Mutational analysis of a nanobody against a bacterial plasmid stabilization system protein

Target sequence: MSPRRRLVFRPGARAEIREARGWYEARVAGLGRRFLADLDATMTHIVERPEMYQAIADSSGDRRALLRRFPYSVVYRVTSAEIVVLACLHHRQDLDAWRPPAR

Starting nanobody (VHH), numbered sequentially along the chain: EVQLVESGGGLVRAGGSLRLSCAASLRNSNIFIAKMGWFRQDPGKEREFVAAIRSLSGYTSYPDSVKGRFTISKDNARNAVYLQMNNLKPEDTAVYYCAVDTSFSPNWEVFDYWGQGTQVTVSS

All structures were generated by modelling, and all effects on binding were predicted from those structures rather than measured.

(1) For L56F, predicted binding fell sharply relative to the starting design, the first incumbent. The binder's L56, in CDR2, had rested against L36, L39 and D40 on a target helix. With phenylalanine, the complex could not be modelled with confidence. Both side chains are hydrophobic, so the rigid, bulkier ring may simply have been the wrong shape for this surface.

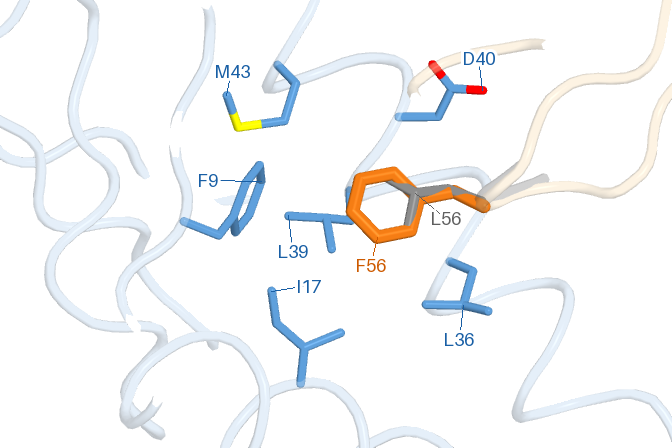
L56F near target F9, L36, L39 and D40, with the old side chain in gray, the new one in orange and target residues in blue. Throughout, dashed lines are the polar contacts of just the one model drawn; the text counts only contacts that most of the models share.

(2) When R54N was introduced, the prediction was a severe impairment. The binder's R54, also in CDR2, had lain against target D40 and formed a salt bridge with it. The variant gave no reliable binding mode, plausibly because asparagine has neither the charge nor the reach to keep that pairing.

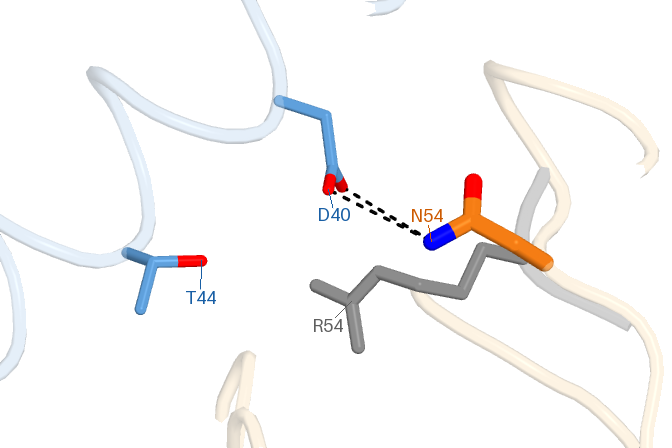
R54N beside target D40 and T44.

(3) The N30T/S57E variant was predicted to bind much less tightly than the incumbent. The binder's N30, in CDR1, had contacted target V8 and made backbone hydrogen bonds with F9 and R14. Its S57, in CDR2, had touched target A37 and hydrogen-bonded to D40. No dependable complex was obtained. Glutamate may have been repelled by D40, or the branched threonine may have disturbed the CDR1 backbone, but the two effects were not separated.

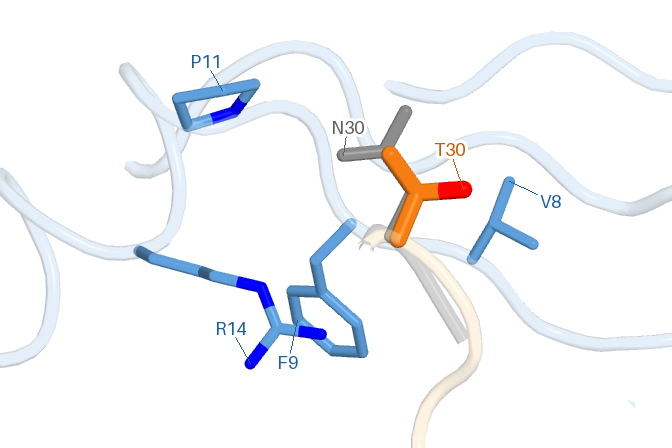
N30T with target V8, F9, P11 and R14.

(4) With F104Y, predicted binding went up. The binder's F104, in CDR3, had sat among target L7, F9, D40 and M43. Tyrosine gave up F9 but kept the others, reached T44 and V47, and hydrogen-bonded to D40. The binder's F32 and T102 also gained main-chain hydrogen bonds with target strand residue L7. The hydroxyl seemed to suit the polar edge of this largely hydrophobic patch, and the variant became the incumbent.

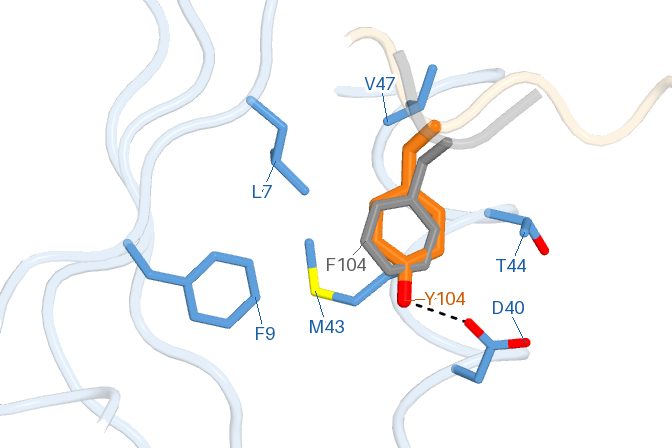
F104Y among target L7, F9, D40, M43, T44 and V47.

(5) Introducing D112K impaired predicted binding. The binder's D112, in CDR3, had only grazed target R4, and lysine made no consistent contact with the target. So marginal a contact explained little, although a positive charge may have been less welcome than a negative one near the target's arginine-rich N-terminus.

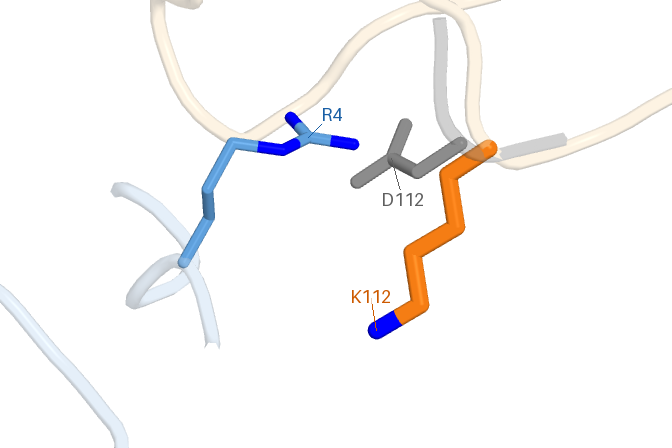
D112K and target R4.

(6) The L56M variant was expected to bind less tightly than the incumbent. Methionine kept leucine's contacts with target L39 and D40 but exchanged L36 for F9. Together with the phenylalanine result, this suggested that hydrophobicity alone was insufficient at binder position 56, and that leucine's compact, branched shape fitted the helix better.

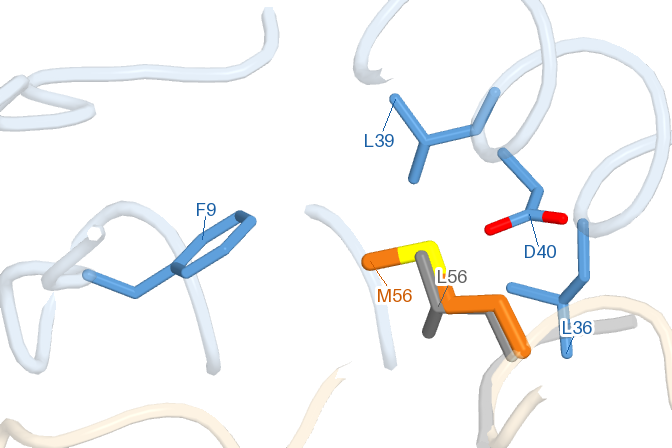
L56M with target F9, L36, L39 and D40.

(7) For S29Y/R54K, predicted binding dropped steeply. The binder's S29, in CDR1, had made a backbone hydrogen bond to target R14, whereas tyrosine only brushed P11 and R14. Lysine at binder position 54 kept the positive charge but lost the salt bridge and scarcely reached target D40, perhaps for lack of arginine's longer, forked side chain. The binder's Y104 also lost contact with target T44. The decline could not be assigned to either mutation alone.

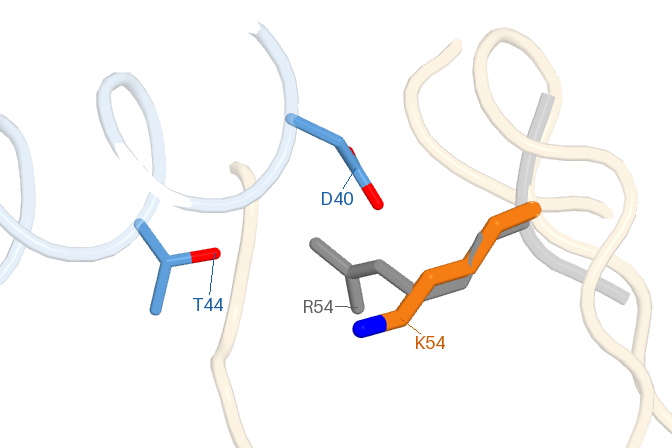
R54K beside target D40 and T44.

(8) When S103E was introduced, predicted binding was essentially unchanged. The binder's S103, in CDR3, had touched and hydrogen-bonded to target R4. Glutamate formed a salt bridge with R4 and also contacted R5. An ion pair with a probably mobile, exposed loop may have been worth no more than the hydrogen bond it replaced. The incumbent was retained.

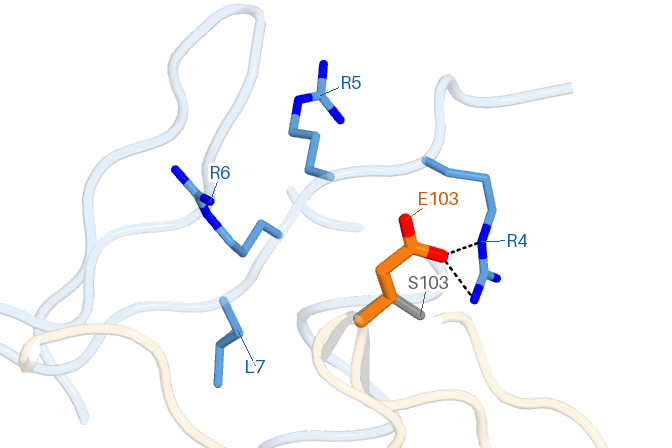
S103E alongside target R4, R5, R6 and L7.

(9) The N30R/Y104F variant was predicted to bind more tightly than the incumbent, and replaced it. Arginine at binder position 30 kept the V8 contact and the main-chain hydrogen bond with F9 on the target strand. It lost the backbone bond to target R14 and came near the like-charged R6, but gained a salt bridge with target E82. Phenylalanine at 104 regained target F9 and gave up D40, T44 and V47, and the bonds from binder F32 and T102 to target L7 disappeared. Because Y104F restored the original residue, this design was the starting sequence plus N30R. Its advantage over the start therefore belonged to the arginine, probably through E82.

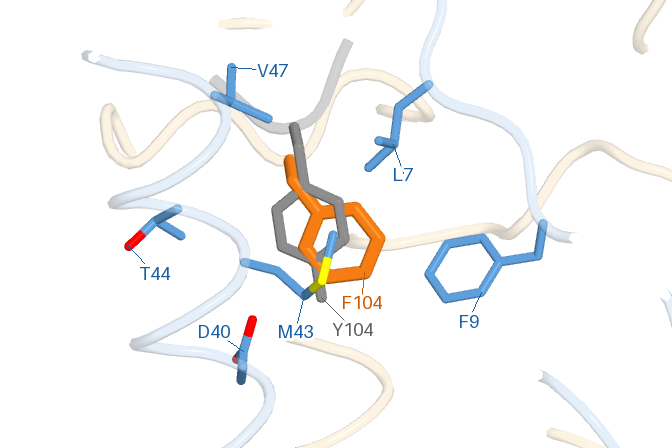
Y104F among target L7, F9, D40, M43, T44 and V47.

(10) With S57N, predicted binding went down. Asparagine preserved serine's backbone hydrogen bond to target R33 and its contact with A37, but not the hydrogen bond to D40. The binder's short hydroxyl side chain was apparently better placed to meet that carboxylate than a larger amide.

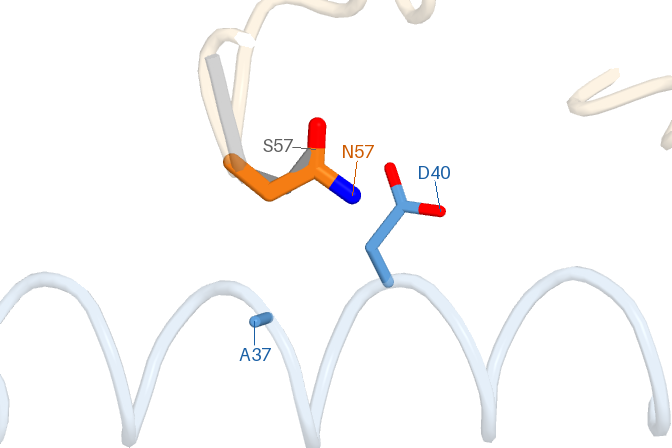
S57N next to target A37 and D40.

(11) Introducing F32N severely impaired predicted binding. The binder's F32, in CDR1, had lain against target F9 and R14, where an aromatic ring can engage both a second ring and an arginine side chain. A small polar amide probably could not replace that surface, and the variant could not be placed on the target with confidence.

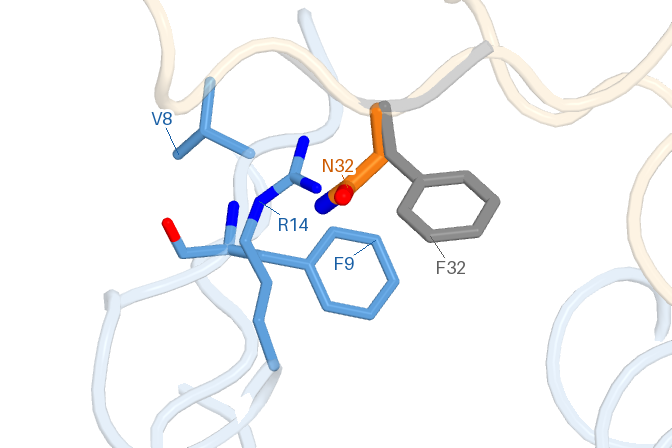
F32N near target V8, F9 and R14, with the variant superimposed on the earlier design's pose.

(12) The R54N variant, this time made in the R30 background, was predicted to bind far less tightly than the incumbent. It removed the same salt bridge to target D40 as before and again yielded no reliable complex. The binder's new ion pair with target E82 evidently did not compensate.

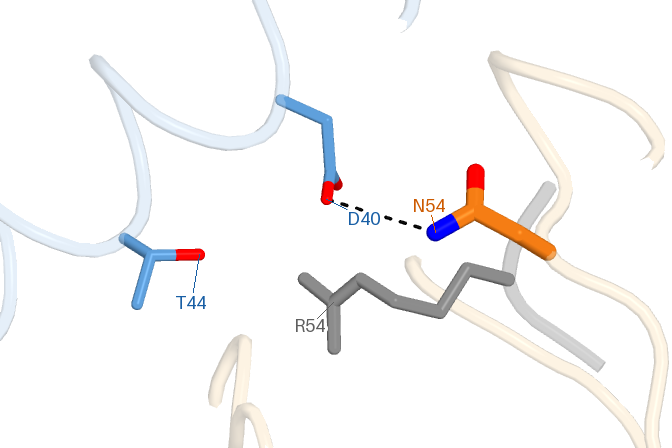
R54N with target D40 and T44.

(13) For R54K/L56Y, predicted binding fell sharply, and the binding mode became uncertain. The pair altered both the binder's salt-bridge partner for target D40 and the leucine resting on target L36 and L39. The result agreed with the earlier variants carrying lysine at 54 or a ring at 56, but did not show how much each mutation contributed.

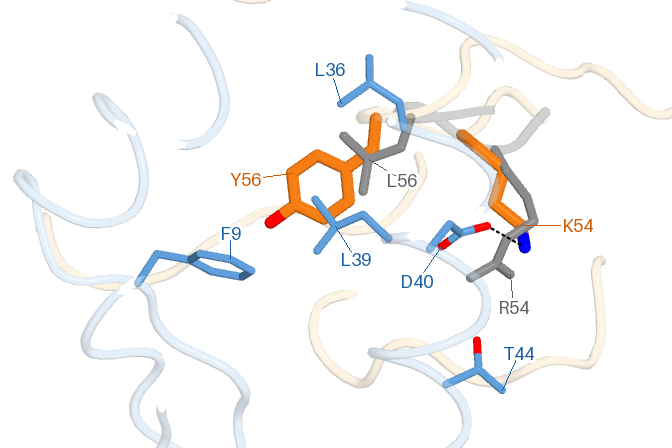
L56Y and R54K with target F9, L36, L39, D40 and T44.

(14) When P106R was introduced, the prediction was an improvement. The binder's P106, in CDR3, had simply rested against target T44 and E48. Arginine instead formed a salt bridge with E48 and a hydrogen bond to H45, while the binder's F104 gained contact with target V47. A long, positively charged donor appeared to complement this polar end of the helix better than proline. The variant became the incumbent.

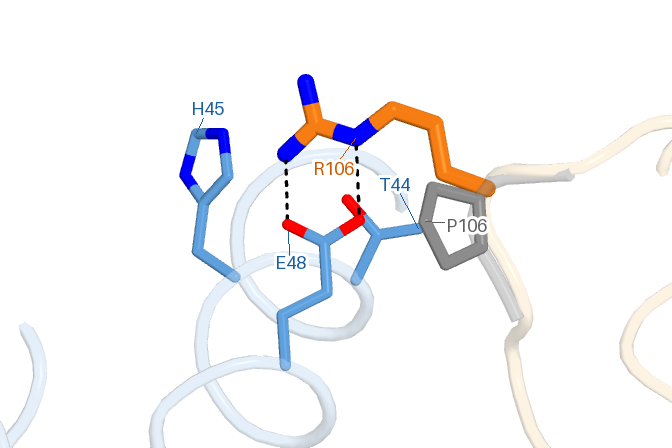
P106R beside target T44, H45 and E48.

(15) The F104Y variant, now made alongside R30 and R106, was expected to bind less tightly than the incumbent. Tyrosine again traded target F9 for T44 and hydrogen-bonded to D40. The binder's S29 and R30 gained backbone hydrogen bonds to target R14, but its F32 lost contact with R14 and its R54 lost the salt bridge to D40. The bonds to target L7 gained in variant 4 did not reappear. The hydroxyl's value thus seemed to depend on context, and here it may have competed with R54 for D40.

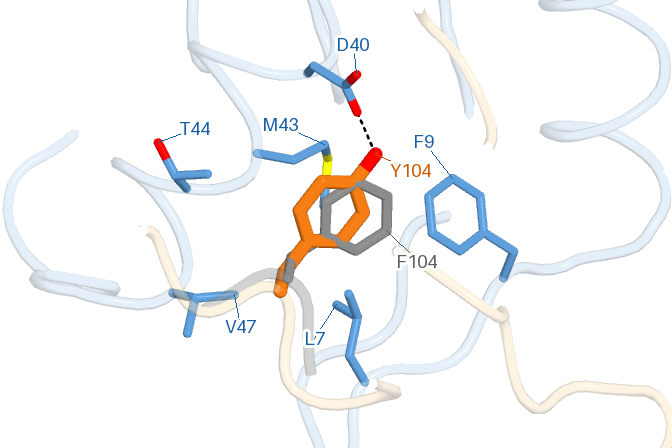
F104Y with target L7, F9, D40, M43, T44 and V47.

(16) With F104Q/R106P, predicted binding went down. Glutamine at binder position 104 hydrogen-bonded to target R4, D40 and T44 and still touched M43 and V47, but left L7 and F9. Proline at 106 touched only target T44, forfeiting the bonds to H45 and E48. In CDR1, the binder's R30, I31 and F32 gained contacts with target R14, R6 and L7, respectively, although F32 lost R14. In CDR2, R54 no longer packed against target D40, and S57 lost its hydrogen bond to it. Since R106P undid an earlier gain, the cost of glutamine itself remained unresolved.

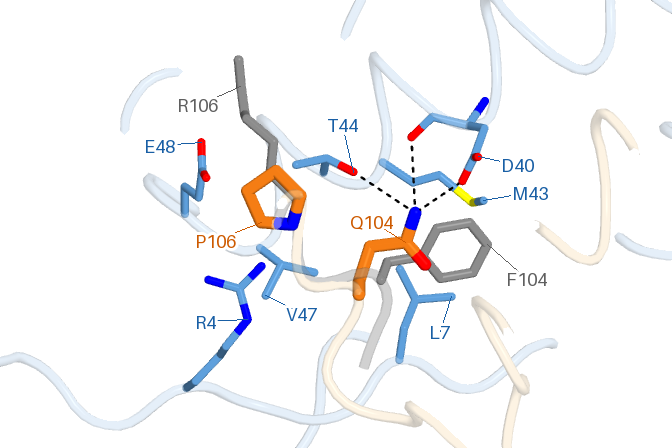
F104Q and R106P with target R4, L7, D40, M43, T44, V47 and E48.

The best design overall was variant 14, which carried N30R/P106R. Its interface was modelled with confidence, and it was predicted to bind far better than the starting nanobody.

Final sequence: EVQLVESGGGLVRAGGSLRLSCAASLRNSRIFIAKMGWFRQDPGKEREFVAAIRSLSGYTSYPDSVKGRFTISKDNARNAVYLQMNNLKPEDTAVYYCAVDTSFSRNWEVFDYWGQGTQVTVSS

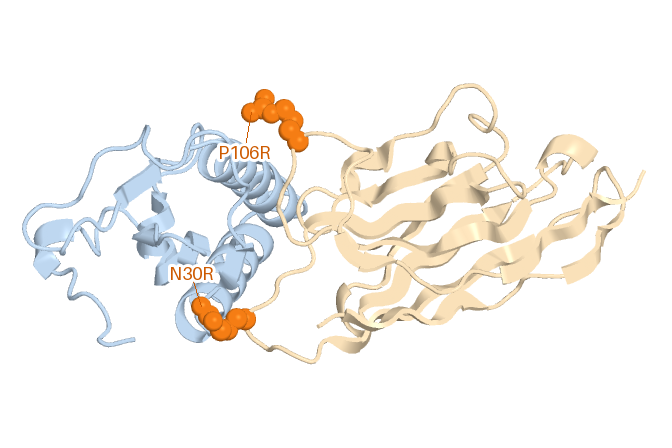
The final complex, with the target in pale blue, the binder in pale orange and the side chains that differ from the start as orange spheres.

The predictions favored a binder that covered the target's hydrophobic strand and helix surface while pairing with the nearby acidic residues. Target D40 was best met by binder R54 and the small hydroxyl of S57. The hydrophobic contacts called for an aromatic ring at binder 32 against target F9 and R14, leucine at 56 against L36 and L39, and a ring at 104 against L7, M43 and V47. Phenylalanine was preferred at 104 once arginines occupied binder positions 30 and 106, where they reached target E82 and E48. The predictions disfavored replacing binder R54 or F32 with asparagine, enlarging L56 or S57, and placing lysine at 112. Both combinations containing R54K also fared poorly, and a salt bridge to target R4 offered no predicted advantage.